Side-chain replacements in an antibody against threonine-phosphate decarboxylase

Target, a Eubacteriales threonine-phosphate decarboxylase or one domain of it: MKILGKQPSREKCAESGWFATDYLLDAPIDKAFILSLRPLGSFVYLDMLKEPFFKIENDYYMIKGVQGKDYFRIAVHGKHEDELQRLEEFLYSGQKKE

Starting antibody Fv: VH: QVQLQESGPGLVKPSETLSLTCTVSGFSVSFDIWHWVRQAPGKGLEWLGVIASGEGTQYNTPFTSRLTISVDTSKNQFSLKLSSVTAADTAVYYCARGKGYAIDHWGQGTLVTVSS VL: EIVLTQSPDFQSVTPKEKVTITCRASQSVSSRLHWYQQKPDQSPKLLIKHASTLASGIPSRFSGSGSGTDFTLTINSLEAEDAATYYCQQFYSAPLTFGQGTKLEIK

Predicted complex (target, then binder):
Amino acid sequence: MKILGKQPSREKCAESGWFATDYLLDAPIDKAFILSLRPLGSFVYLDMLKEPFFKIENDYYMIKGVQGKDYFRIAVHGKHEDELQRLEEFLYSGQKKE
Amino acid sequence: QVQLQESGPGLVKPSETLSLTCTVSGFSVSFDIWHWVRQAPGKGLEWLGVIASGEGTQYNTPFTSRLTISVDTSKNQFSLKLSSVTAADTAVYYCARGKGYAIDHWGQGTLVTVSS
Amino acid sequence: EIVLTQSPDFQSVTPKEKVTITCRASQSVSSRLHWYQQKPDQSPKLLIKHASTLASGIPSRFSGSGSGTDFTLTINSLEAEDAATYYCQQFYSAPLTFGQGTKLEIK
């Protein structure tokens, strides 16, 4: 599963200073991808839904998405942009072919 | 911090649609998990359903044909519509935030009476 | 659907006593069970998560135990403000269900 690109999310954040980015994928989100995010923070996975929802949250950012969709969202406050960069390095490092 | 306030009519006629709105402050309705729970007078708690981040819903089985839970991100609100109500739908209705299925923040509740 | 049966339905209790409330599930829910407290004329309040973990701000006199089908909420040294109705809630399978409640009153 590869991240093909990112774009500003159309969804408005209620809290001032927060912004959201959509990360586009080459395949539908599966359970293995969702579980790989567990170390990043407080982990919520509503696996009983018809379209299972997941959210990972810590002091710096929130990751959310729906299993089977080809994108997920990260919300972050602008003052924590360094933590977003660290998260992106984690996500992109998991994409190595070797 | 997170505050939830139910609003809507306190009286609904039988066969009509019960409609409630929960106004959320402190968090974006787009990034959290929202429940509706009700409690008939003198009775226990009954889970109605959940909407995850405006995208996924799950309803309690008896309500699947009558219940709609939806989100309005522009107003930071989520809503309940229950069609074809009867006196059995008289209850205090709570909107609530979940940390998953752990319901950790509750509104004050609003009584809805179904009566002619 | 998973039915939760609490016992007792009602108990009149004396302050400083130990109180035990049970919740029995109609099938195994593993440890996917929460406890709530609802004081008169108030909204419910999350008390215990995942059978045994205290929610934020909950006094240590509250504890939970159990897994599978049999769960226990214990109040060590009851306080007057603990007069309330207590509910268990399972989240092992949809729909989410609550027990019928256990009402504690202080003598």

The site spans strands and neighboring loops, with hydrophobic residues such as L46, M48, F53 and M62 alongside charged ones such as E15, K55, K64 and R73. Target residues have no prefix, while H: and L: mark the antibody's heavy and light chains, each numbered sequentially. Every round is compared with the parent, the best design so far. All structures here are predicted, and the binding outcomes are computed from them rather than measured.

1. What does H:D32→P + H:Y101→F + L:S93→N do? Prediction: affinity decreases sharply. In the parent, H:D32 forms a salt bridge with K55, H:Y101 rests against L46 and M48, and L:S93 grazes M48. The variant cannot be placed reliably. Proline removes a charge and constrains the backbone, and phenylalanine lacks a hydroxyl, but no single replacement can be blamed.

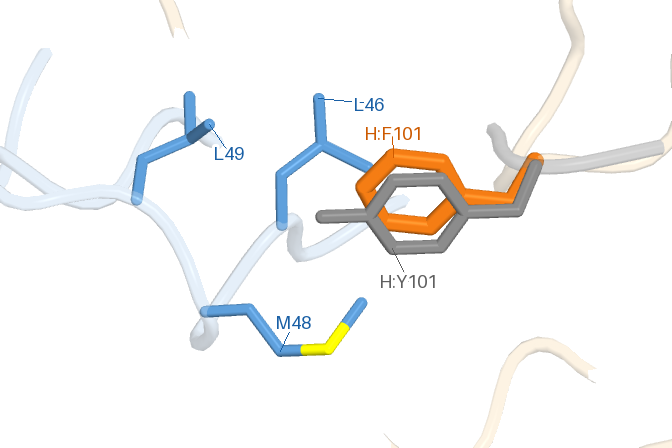
H:Y101→F overlaid on the parent's pose near L46, M48 and L49, with the old side chain gray, the new one orange and target residues blue. Dashes in these pictures mark polar contacts in a single prediction; the text goes by what most predictions agree on, which may be fewer bonds.

2. How does H:I33→M fare? Prediction: the variant is less likely to bind, by the model. Isoleucine in CDR-H1 lies against L46 and F53, whereas methionine yields no dependable pose. Both are hydrophobic, so the compact, branched shape probably matters.

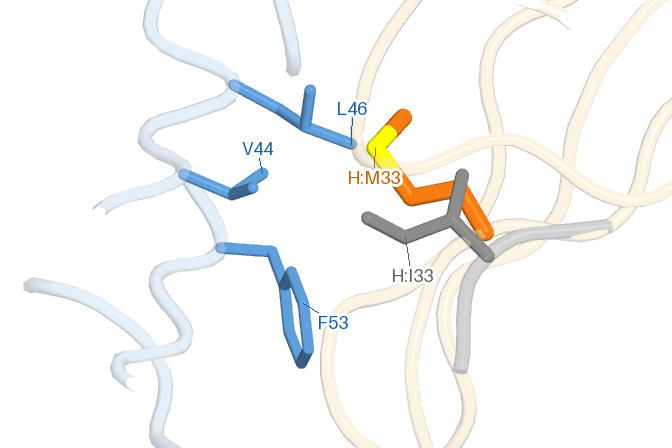
H:I33→M overlaid on the parent's pose, with V44, L46 and F53.

3. What follows from H:A52→K in CDR-H2? Prediction: affinity is far lower. Alanine sits against the ring of F53, and with lysine the binding geometry becomes uncertain. A long, charged side chain plausibly fits poorly in this small nonpolar contact.

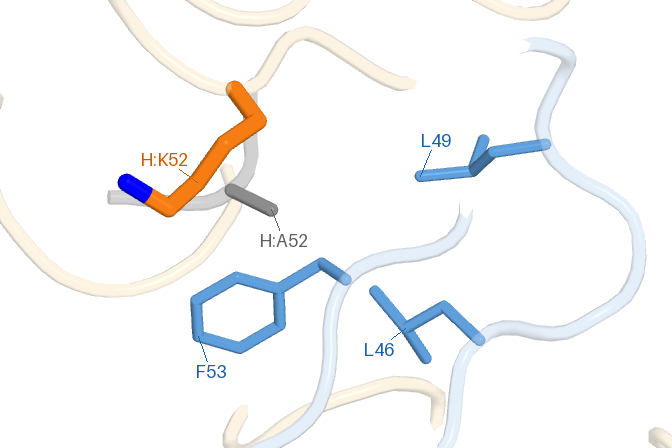
H:A52→K beside L46, L49 and F53.

4. Does H:S30→G make a difference? Prediction: affinity is about the same, and the parent stays. Serine and glycine both make a backbone hydrogen bond to K64, which may explain why the side chain is dispensable here.

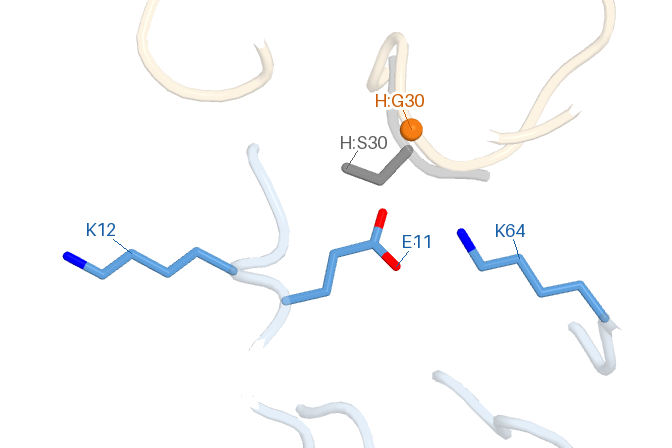
H:S30→G with E11, K12 and K64.

5. What is the effect of H:E55→Y? Prediction: the replacement is computed to be unfavorable. This CDR-H2 glutamate contacts V66 and pairs with the positive charge of R73. Tyrosine cannot form that salt bridge, a possible cause, although its own placement is unresolved.

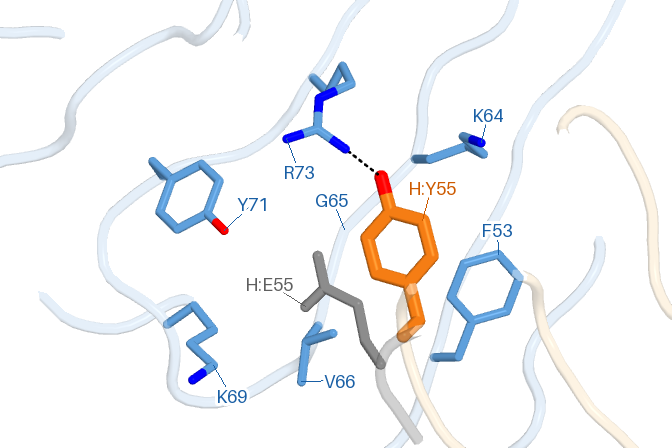
H:E55→Y among target residues including F53, K64, V66 and R73.

6. How does H:G26→M + H:F31→L + L:L96→D compare? Prediction: affinity decreases. The parent's H:F31 nestles among C13, M62, K64 and A75, while H:G26 has no steady partner and L:L96 only brushes M48. No trustworthy pose emerges. Losing the ring or putting a charge near M48 could each hurt, but this round cannot separate them.

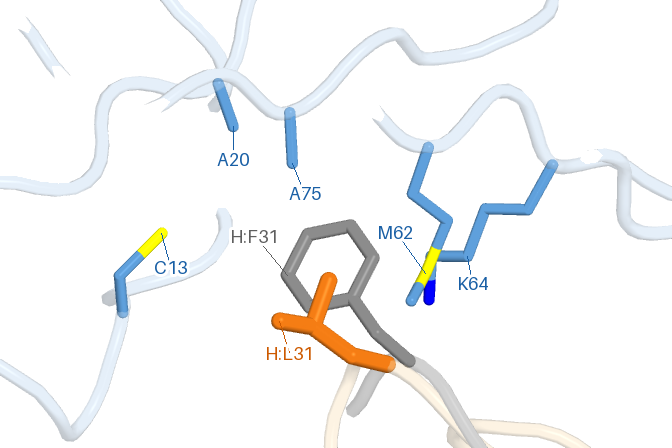
H:F31→L with C13, A20, M62, K64 and A75.

7. What about H:F31→Y + H:S53→R + L:S93→T? Prediction: binding is much less likely, by the model. In the parent, H:F31 lies against M62 and its neighbors, H:S53 touches F53 and hydrogen-bonds to K64, and L:S93 is peripheral. The new contacts are uncertain. Arginine might crowd F53 or repel K64, though the other replacements may contribute.

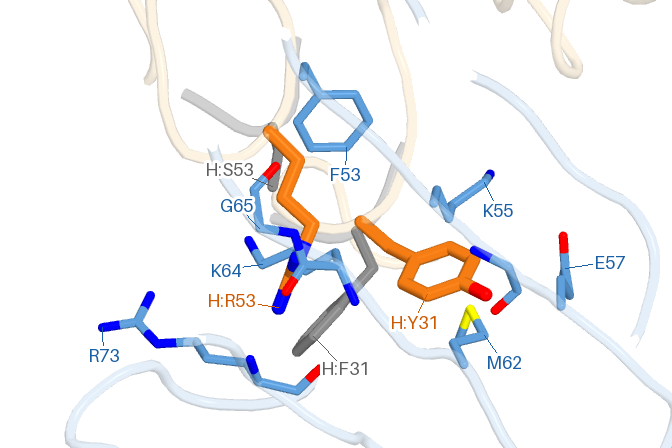
H:F31→Y + H:S53→R overlaid on the parent's pose, near residues including F53, K55, M62 and K64.

8. Where does H:D32→Y + H:A52→I + H:K99→W lead? Prediction: the combination is computed to be strongly unfavorable. It removes the charge that pairs with K55, enlarges the residue against F53, and puts a bulky ring where lysine skims S42 and V44. With no reliable pose, lost charge pairing and crowding both remain possible explanations.

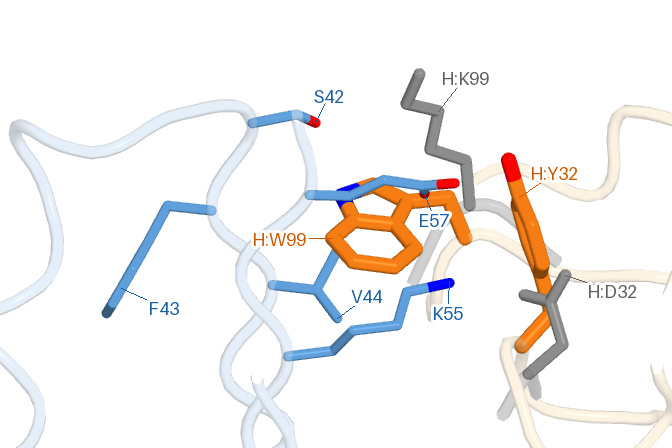
H:K99→W + H:D32→Y overlaid on the parent's pose, with S42, F43, V44, K55 and E57.

9. What does H:K99→E do alone? Prediction: affinity is lower. The CDR-H3 lysine makes only glancing contact with S42 and V44, and the glutamate variant has no well-defined placement. These contacts do not explain the cost of reversing the charge.

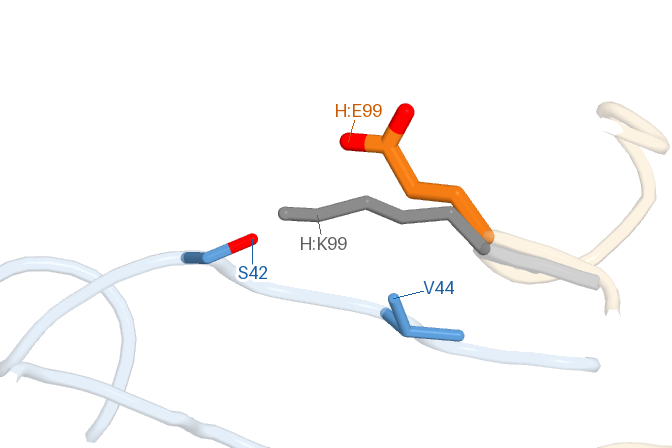
H:K99→E beside S42 and V44.

10. How does the interface respond to H:F31→W? Prediction: affinity increases, and this variant becomes the parent. Tryptophan keeps the backbone hydrogen bond to K55 and the contacts with M62, K64 and A75. It gives up C13 but reaches I63, R73 and I74. Its larger ring system probably covers these strands more fully.

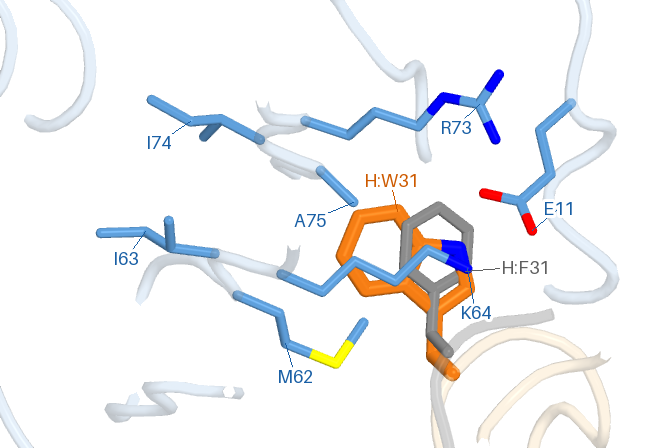
H:F31→W with E11, M62, I63, K64, R73, I74 and A75.

11. What happens with H:S28→R? Prediction: affinity is essentially unchanged, so serine stays. Serine scarcely reaches A14 and E15, while arginine leans on A14. Elsewhere, H:S30 and H:W31 gain contacts with E11, but H:R97 comes close to the like-charged K55. These effects may cancel.

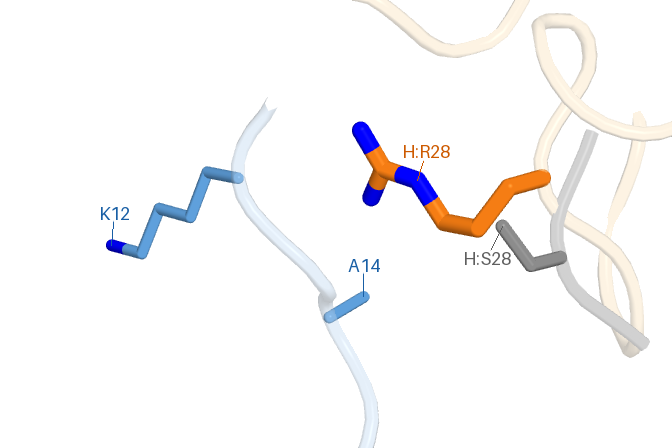
H:S28→R near K12 and A14.

12. Does L:S93→M in CDR-L3 matter? Prediction: the variant is about as likely to bind, by the model, and is not kept. Either side chain merely grazes M48. A hydrogen bond from H:Q58 to the M48 backbone and a salt bridge between L:R32 and D47 disappear without evident cost.

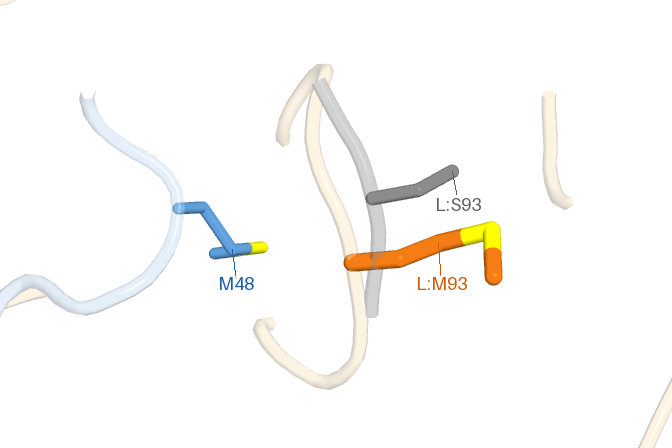
L:S93→M beside M48.

13. What comes of H:S53→G? Prediction: the replacement is computed to be favorable, and it joins H:W31 in the parent. Serine rests against F53, whereas glycine hardly meets F53 or K64. H:E55 also loses its V66 contact, and H:Q58 its bond to the M48 backbone. These losses do not explain the gain; glycine may relieve crowding or let the loop bend more comfortably.

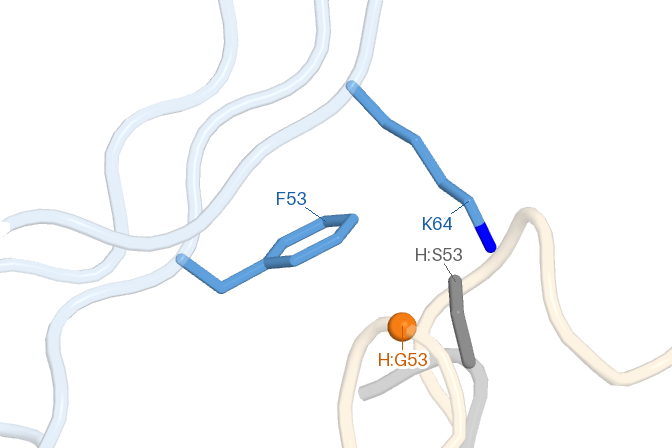
H:S53→G with F53 and K64.

14. How does H:F27→S + H:S28→R + L:A94→L fare? Prediction: affinity is higher, and all three replacements carry forward. H:S27 loses phenylalanine's faint contact with E15, while H:R28 forms a salt bridge to E15 in place of a backbone hydrogen bond. L:L94 settles against M48 and L49, where alanine only brushes M48, and H:Y101 gains hydrogen bonds to the backbone of D47 and M48. Charge pairing and hydrophobic contact may both help, but H:S28→R alone is neutral in round 11, on an earlier parent, so the credit stays with the combination.

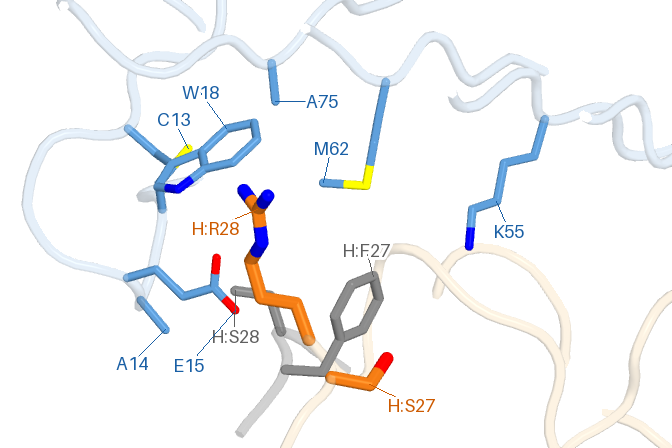
H:S28→R + H:F27→S among residues including C13, A14, E15 and W18.

15. What does L:F91→Y change? Prediction: affinity holds about level, and the parent stays. Both rings sit at the edge of contact with M48, and the added hydroxyl apparently finds no target partner.

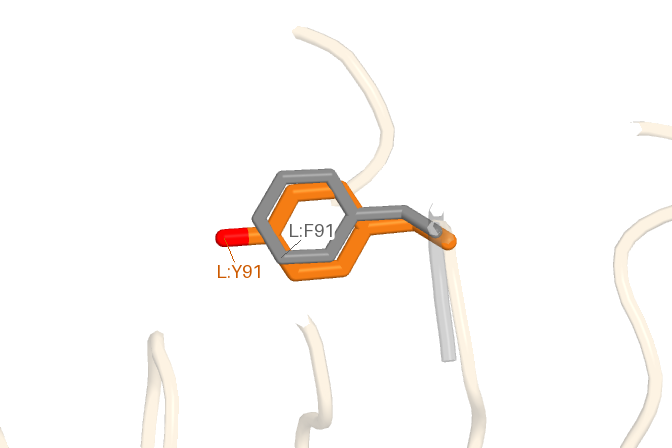
L:F91→Y, with no target residue close enough to be drawn.

The best design comes from round 14 and carries H:F27→S + H:S28→R + H:F31→W + H:S53→G + L:A94→L. Its modelled interface is confident, and its predicted affinity is far higher than that of the starting antibody.

Its sequence: VH: QVQLQESGPGLVKPSETLSLTCTVSGSRVSWDIWHWVRQAPGKGLEWLGVIAGGEGTQYNTPFTSRLTISVDTSKNQFSLKLSSVTAADTAVYYCARGKGYAIDHWGQGTLVTVSS VL: EIVLTQSPDFQSVTPKEKVTITCRASQSVSSRLHWYQQKPDQSPKLLIKHASTLASGIPSRFSGSGSGTDFTLTINSLEAEDAATYYCQQFYSLPLTFGQGTKLEIK

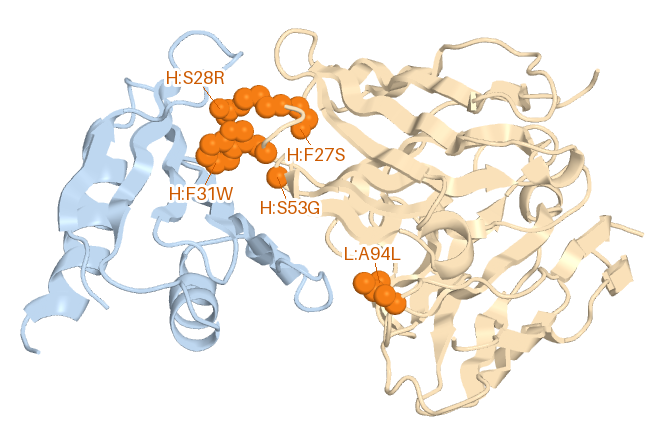
The whole final complex, with the target pale blue, the antibody pale orange and side chains that differ from the start as orange spheres.

Against this target, the predictions favor tryptophan at H:31, spread across the strands bearing M62 and A75, with acidic H:D32 beside it to pair with K55. Around F53 they favor compact residues: branched H:I33, small H:A52 and glycine at H:53. The patch formed by L46, M48 and L49 is met by aromatic H:Y101, aliphatic L:L94 and H:Q58, while basic H:R28 pairs with E15. The benefit of H:R28 and L:L94 appears only in combination with H:S27.

The predictions disfavor lysine at H:52, methionine at H:33 and charge reversal at H:K99, which hydrogen-bonds to S42 in the final model. They also prefer glutamate to tyrosine at H:55, although its R73 salt bridge is not among the final contacts. Combinations that remove H:D32 or put arginine at H:53 are computed to be strongly unfavorable, while the single replacements tried at H:30, L:91 and L:93 make little predicted difference.